The starting design was an 87-residue helical minibinder with an acidic loop at its N-terminus. Its target was YcnE, a putative monooxygenase from Bacillota, and at the outset it had no well-defined position on that protein.

Target sequence: MIVLIAKSVVPQKNKEAFLQVAEKLVSETRKEAGCIFYDFVKDSNEENVYYFVEKYTDQEAVEAHKNSEHFVTYAPKMRALREDAQLIQCDVLTFE

Starting binder: SDFDDPLEPDVVLDIVKSMIDLVEHEPLTQEHKLMLIREALRALRRLRERMRRDGYGGTEEERRNIRMTEELIRYLQELLREVEAEN

This is the structural model for those sequences.
């Protein structure tokens, strides 16, 4: 299982547009067979900071997400609306 | 709801540049490349029509945005032909 944490720093002037795009991306991504969860969240302490917190069954599911029509449609818009970004990919550890 | 609210011209131009960057640098399918190019062209043509209708172009910044809009349309028309020829 794979977790992605995608940070976006969004200028105030672009906030409304970014939230509208994010809402559509969340709605479509949650329909993907390989998506376990996909959450859009705001940093509690940083006004202009948002995250996508995402979990997928495997790397093939991550690639399917990146190649989906909704990702290809909305990712360029989000990129233009944010001033900074960071992506972290994590492998989920198992504990017995 | 879709994007019915008008975005500022410079934001539309930045979105189109991001679409071009994806087409040029990411391992997208031909189908997805074509979709992005066609969406970008549609966005630019709508922007150009809106700018003409609103009397846009009174400042140097506005004139630069008009020139960039036309330049990106020509660039995307060429990119479309190249991607169509890939298979």
């Amino acid at each position: 299982m794979i977790v992605l944490i995608a940070k976006s720093v969004v200028p105030q002037k672009n906030k409304e547009a970014f939230l509208q795009v994010a809402e559509k991306l969340v709605s479509e991504t949650r329909k993907e067979a390989g998506c376990i969860f996909y959450d859009f969240v705001k940093d509690s302490n940083e006004e202009n900071v948002y995250y996508f917190v995402e979990k997928y069954t495997d790397q093939e599911a991550v690639e399917a997400h990146k190649n989906s029509e909704h990702f290809v449609t909305y990712a360029p818009k989000m990129r233009a609306l944010r001033e900074d970004a960071q992506l972290i990919q994590c492998d989920v550890l198992t504990f017995e | 709801s879709d994007f019915d609210d008008p975005l500022e011209p410079d934001v539309v131009l930045d979105i189109v540049k991001s679409m071009i960057d994806l087409v040029e640098h990411e391992p997208l399918t031909q189908e997805h490349k074509l979709m992005l190019i066609r969406e970008a062209l549609r966005a630019l043509r709508r922007l150009r029509e809106r700018m003409r209708r609103d009397g846009y172009g009174g400042t140097e910044e506005e004139r630069r945005n008009i020139r960039m809009t036309e330049e990106l349309i020509r660039y995307l028309q060429e990119l479309l032909r190249e991607v169509e020829a890939e298979n």

All structures here were predicted, and every verdict on binding was computed from them rather than measured. Each round mutated the current lead, meaning the best binder so far.

## Round 1: I15T

I15T, in the binder's first helix, reduced predicted binding. Threonine kept isoleucine's branching but was smaller and more polar, so it may have offered less hydrophobic surface. Neither design could be placed reliably enough to check that idea, and the starting design stayed in the lead.

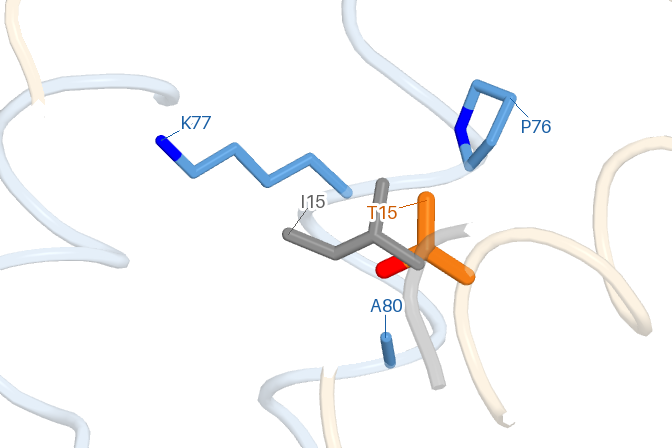
I15T, with the old side chain in gray, the new one in orange and target residues P76, K77 and A80 in blue. In every panel, a dashed line is a polar contact in that particular model; the text counts only contacts that most of the models share.

## Round 2: D21L and H32M

Predicted binding was essentially unchanged by D21L in the first helix together with H32M in the second. Both mutations traded a polar side chain for a hydrophobic one, but the binder still lacked a clear pose. Neither was kept.

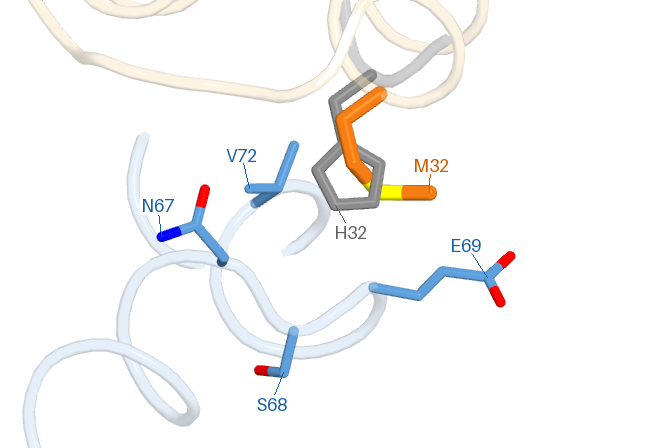
H32M beside target residues N67, S68, E69 and V72.

## Round 3: I15M

With I15M, predicted binding improved. The binder now settled into a defined position, with M15 resting against the target's P76 and K77. Methionine is flexible and unbranched, which may have helped it fit along the proline ring and the hydrocarbon stem of the lysine. This design became the current lead.

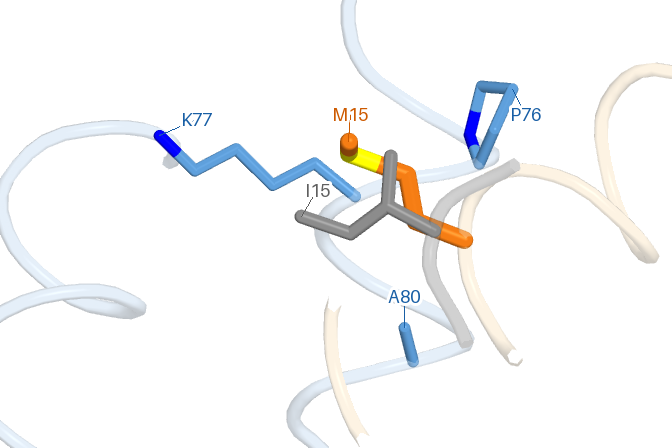
I15M with target residues P76, K77 and A80.

## Round 4: M15V

M15V sharply reduced predicted binding. Where methionine had reached the target's P76 and K77, valine left the binder without a dependable pose. Valine is hydrophobic too, so its shorter reach was a plausible cause. M15 stayed.

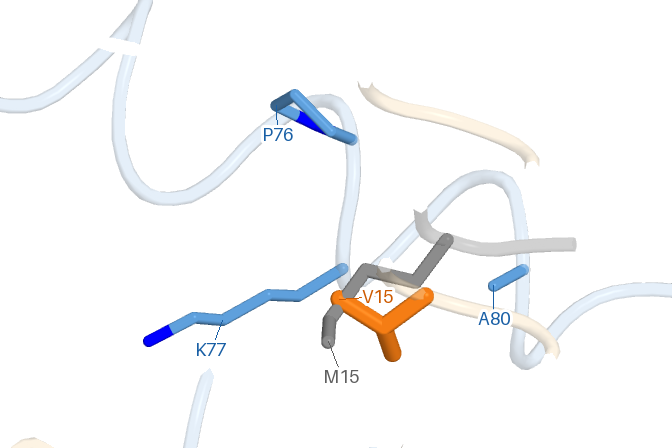
M15V near the target's P76, K77 and A80.

## Round 5: L36F

L36F, in the second helix, brought a large reduction in predicted binding. Leucine had lain against the target's V72, a natural pairing of aliphatic side chains, and with phenylalanine the binder's placement became uncertain. The rigid ring may have been too bulky for that space, and the lead kept its leucine.

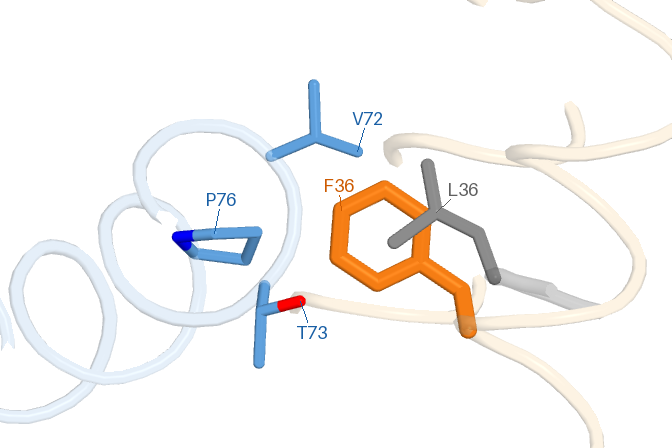
L36F alongside target residues V72, T73 and P76.

## Round 6: S18W

The first-helix mutation S18W left predicted binding about where it was. Serine had touched the target's P76, and tryptophan kept that contact while extending to R79. Elsewhere, the binder's M35 lost contact with the target's V72. The gain and loss may have offset each other, and the mutation was not carried forward.

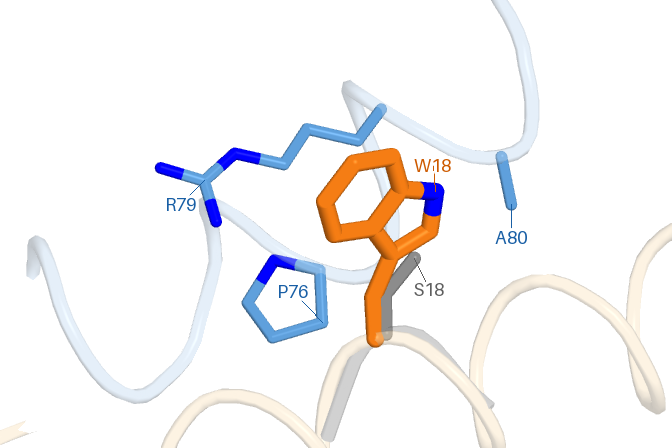
S18W with the target's P76, R79 and A80.

## Round 7: L7Q

After L7Q, predicted binding was greatly reduced. L7, in the binder's N-terminal loop, had leaned on the target's K77, whereas the glutamine variant had no clear seat. Lysine is charged only at its tip, and a nonpolar partner probably suited its stem better than an amide did. L7 was retained.

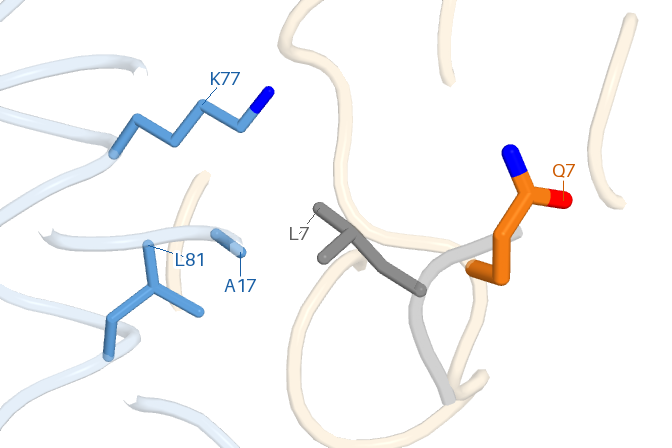
L7Q, with the variant laid onto the earlier design's pose, near target residues A17, K77 and L81.

## Round 8: L28H and M35F

Combining L28H and M35F reduced predicted binding. L28, in the loop between the first two helices, had only grazed the target's N67 and V72, while M35 in the second helix had pressed against the target's E69 and V72. The variant could not be placed with confidence. Either the more polar loop residue or the stiffer ring could have been responsible, and both were dropped.

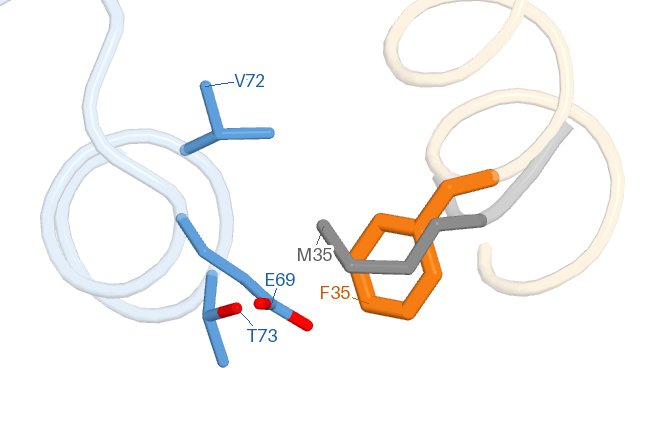
M35F next to target residues E69, V72 and T73.

## Round 9: M19E

M19E reduced predicted binding by a wide margin. This first-helix methionine had sat against the target's P76, and with glutamate the pose was no longer well defined. A proline ring offers nothing to balance a negative charge, so burying a carboxylate there was probably costly. The lead kept M19.

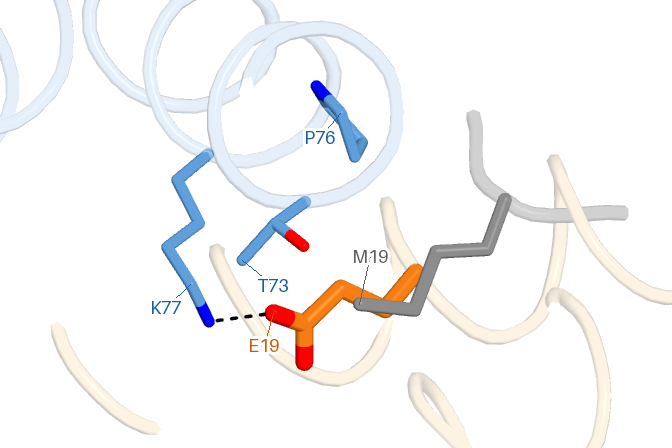
M19E beside the target's T73, P76 and K77.

## Round 10: S18L

S18L produced a steep reduction in predicted binding. Serine's contact with the target's P76 gave way to an uncertain pose. Size alone could not account for this, since the larger tryptophan had been tolerated, and the contacts left the difference unexplained. S18 remained.

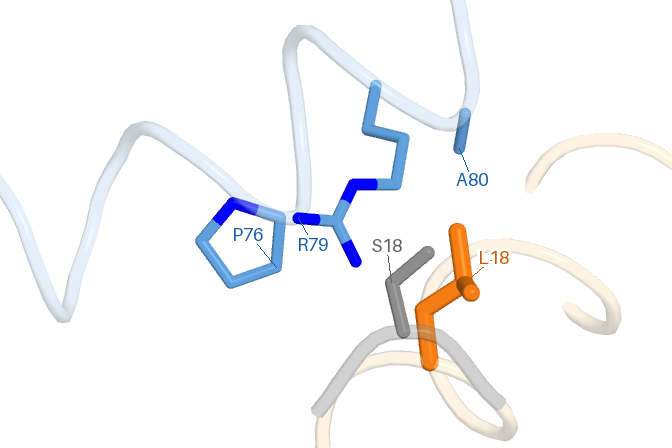
S18L with target residues P76, R79 and A80.

## Round 11: L22F

L22F, in the first helix, greatly improved predicted binding. Leucine had contacted the target's P76 and R79, and phenylalanine held on to both while adding A75. Its broad, flat ring probably gave better cover to the patch formed by alanine, proline and the arginine stem.

The binder's N-terminal loop gained contacts as well: D2 formed a backbone hydrogen bond to the target's K24, and F3 nestled against the target's A17 and V21. Meanwhile, binder D14 eased away from target A80, and binder M15 from target P76. The F22 design became the current lead.

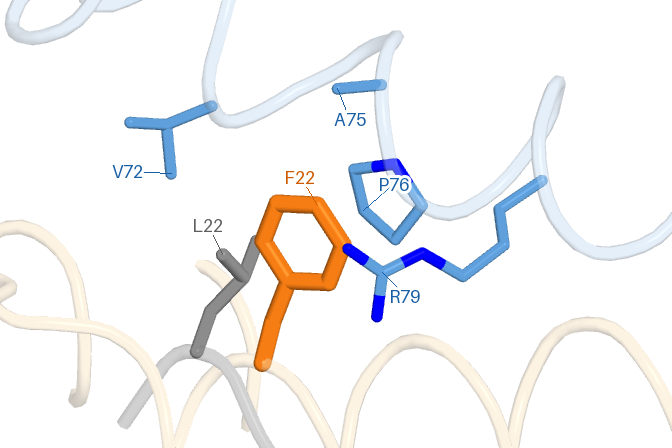
L22F among target residues V72, A75, P76 and R79.

## Round 12: D2K and D14P

Predicted binding was much reduced by the pair D2K and D14P. The loop residue D2 had made a backbone hydrogen bond to the target's K24 and a salt bridge with its K77. Lysine made no lasting contact, as might be expected of a positive charge facing other lysines.

At binder position 14, proline skimmed the target's A80 just as aspartate had, though it may have strained the first helix. New contacts, including a salt bridge from binder D4 to target K24, came with losses such as binder F3 leaving target V21. The two mutations' effects could not be separated, and neither was kept.

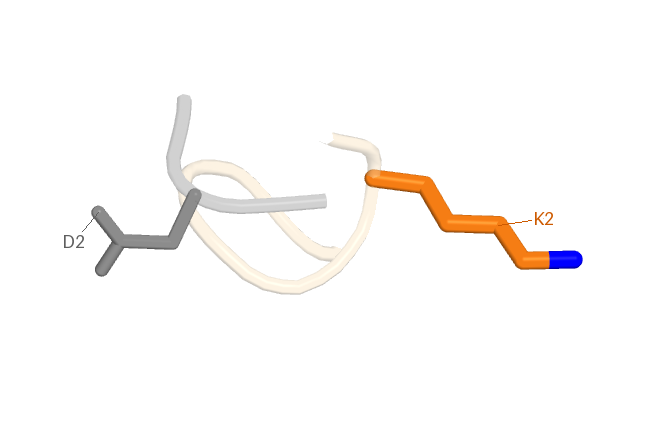
D2K, with the old binder laid onto the new pose and no target residue close enough to be drawn.

## Round 13: H32W

H32W strongly reduced predicted binding. Histidine had rested on the target's V72. Tryptophan kept that contact, reached the target's E69 and hydrogen-bonded to the backbone of its N67. Farther away, however, binder D2 and D4 lost their backbone hydrogen bonds to target K24 and Q20, respectively. Fitting the larger ring may have shifted the binder at the N-terminal loop's expense, and H32 stayed.

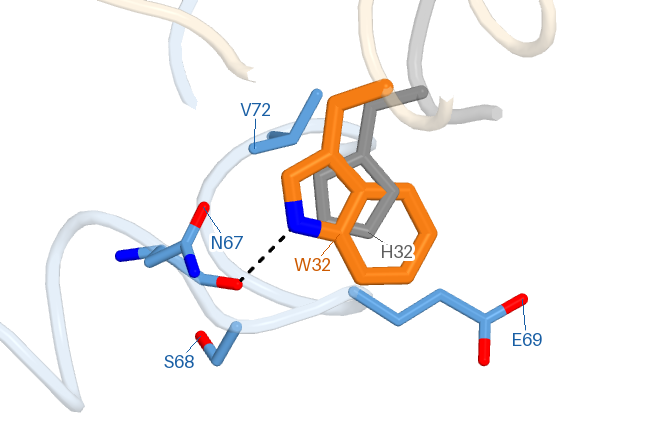
H32W near target residues N67, S68, E69 and V72.

## Round 14: H32K

With H32K, predicted binding was again greatly reduced. Lysine preserved the contact with the target's V72 and added a hydrogen bond to the backbone of its N67. Yet binder D2 lost its salt bridge with target K77, and binder D4 lost both packing and a backbone hydrogen bond with target Q20. As with tryptophan, a local gain seemed to come at a distant cost. The lead did not change.

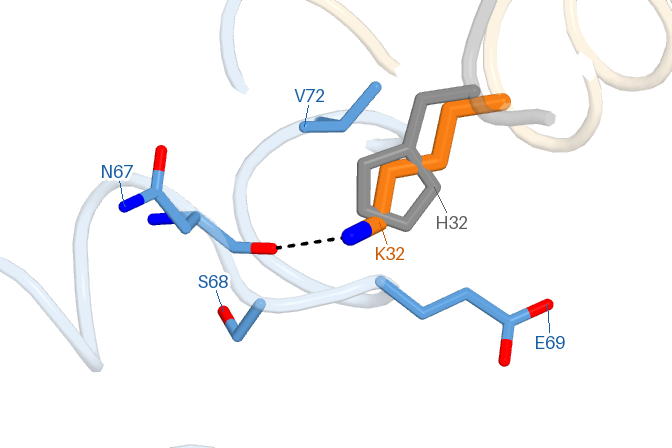
H32K with the target's N67, S68, E69 and V72.

## Round 15: M35W

A large reduction in predicted binding followed M35W. Methionine had stretched across the target's E69, V72 and T73, and tryptophan exchanged that packing for a hydrogen bond to T73. Binder S18 gained contact with target A80, but binder F3 slipped off target A17 and binder D4 lost its backbone hydrogen bond to target Q20. A flexible chain probably followed this surface better than a rigid ring, and M35 was retained.

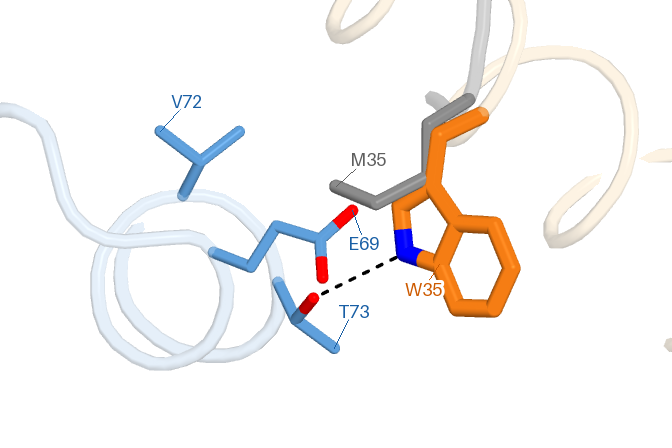
M35W alongside target residues E69, V72 and T73.

## Round 16: F3N and D4T

Together, F3N and D4T sharply reduced predicted binding. F3 had covered the target's nonpolar A17 and V21, while D4 had packed against and hydrogen-bonded to the target's Q20. Neither replacement held a consistent contact, and binder D2 lost its links to target K24 and K77.

Removing D4's negative charge from beside the target's E16 evidently did not compensate. The tip of the loop appeared to let go as a unit, though which mutation mattered more was unclear. Both were discarded.

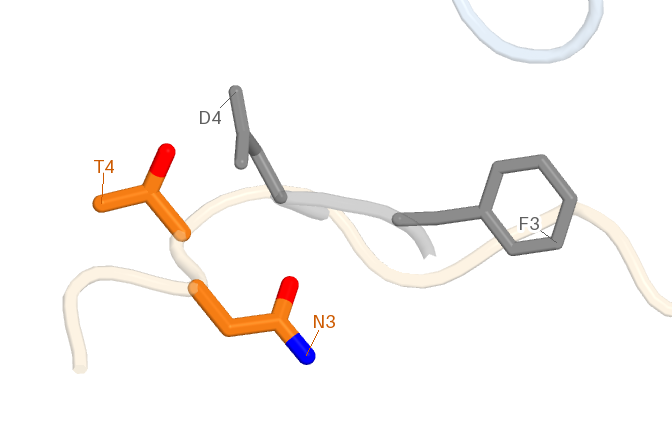
F3N and D4T, with the old binder laid onto the new pose and no target residue near enough to be drawn.

## Round 17: M15I and T29I

M15I paired with T29I improved predicted binding. Methionine had touched the target's K77, A80 and L81, and isoleucine kept K77 and A80. Binder position 29, in a loop, had no stable target contact before or after. Elsewhere, binder H32 gained packing against target E69 and binder L36 against target P76, while binder M19 left P76 and binder E31 approached the like-charged E69.

The second helix may have seated more closely, but neither mutation could be credited alone. Since methionine had outperformed isoleucine in round 3, the preference at position 15 may have depended on the surrounding sequence. Both mutations were kept.

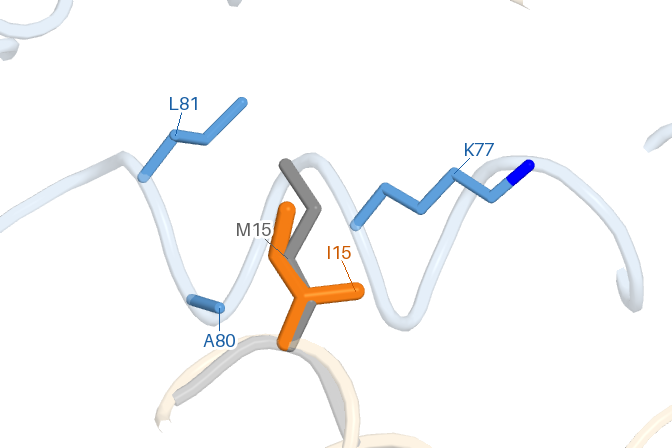
M15I beside target residues K77, A80 and L81.

## The resulting design

The best design overall came from round 17: SDFDDPLEPDVVLDIVKSMIDFVEHEPLIQEHKLMLIREALRALRRLRERMRRDGYGGTEEERRNIRMTEELIRYLQELLREVEAEN

With position 15 back to isoleucine, it differed from the start only by L22F and T29I. Its predicted binding was greatly improved over the starting design's, and its interface was modelled with confidence.

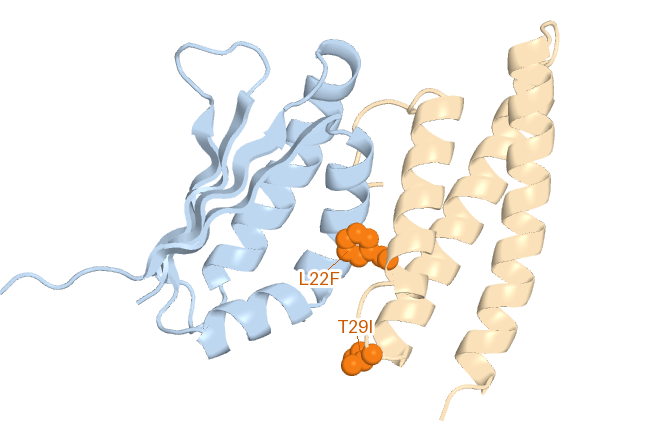
The whole final complex, with the target in pale blue, the binder in pale orange and the side chains changed by L22F and T29I as orange spheres.

## What this target wants

The predictions favor hydrophobic cover for the target's helical surface from V72 to A80. On the binder's first helix, that means an aromatic F22 over target A75, P76 and R79, supported by a nonpolar M19 and by isoleucine or methionine at position 15, depending on context. Serine suits position 18, where it hydrogen-bonded to the backbone of target P76 in the final model. On the second helix, H32, a flexible M35 and an aliphatic L36 gather around target V72.

They also favor an engaged N-terminal loop, with binder F3 on target A17 and V21, binder D4 hydrogen-bonded to target Q20, and an acidic binder D2 paired with target K24 and K77. Salt bridges from binder D21 to target R79 and from binder E39 to target K77 completed the final interface, although neither was tested in isolation.

The changes to avoid, by these predictions, are threonine or valine at binder position 15, leucine at 18, a negative charge at 19, glutamine at 7, tryptophan or lysine at 32, and bulky rings at 35 or 36. A new local contact is unlikely to pay off if it loosens the N-terminal loop.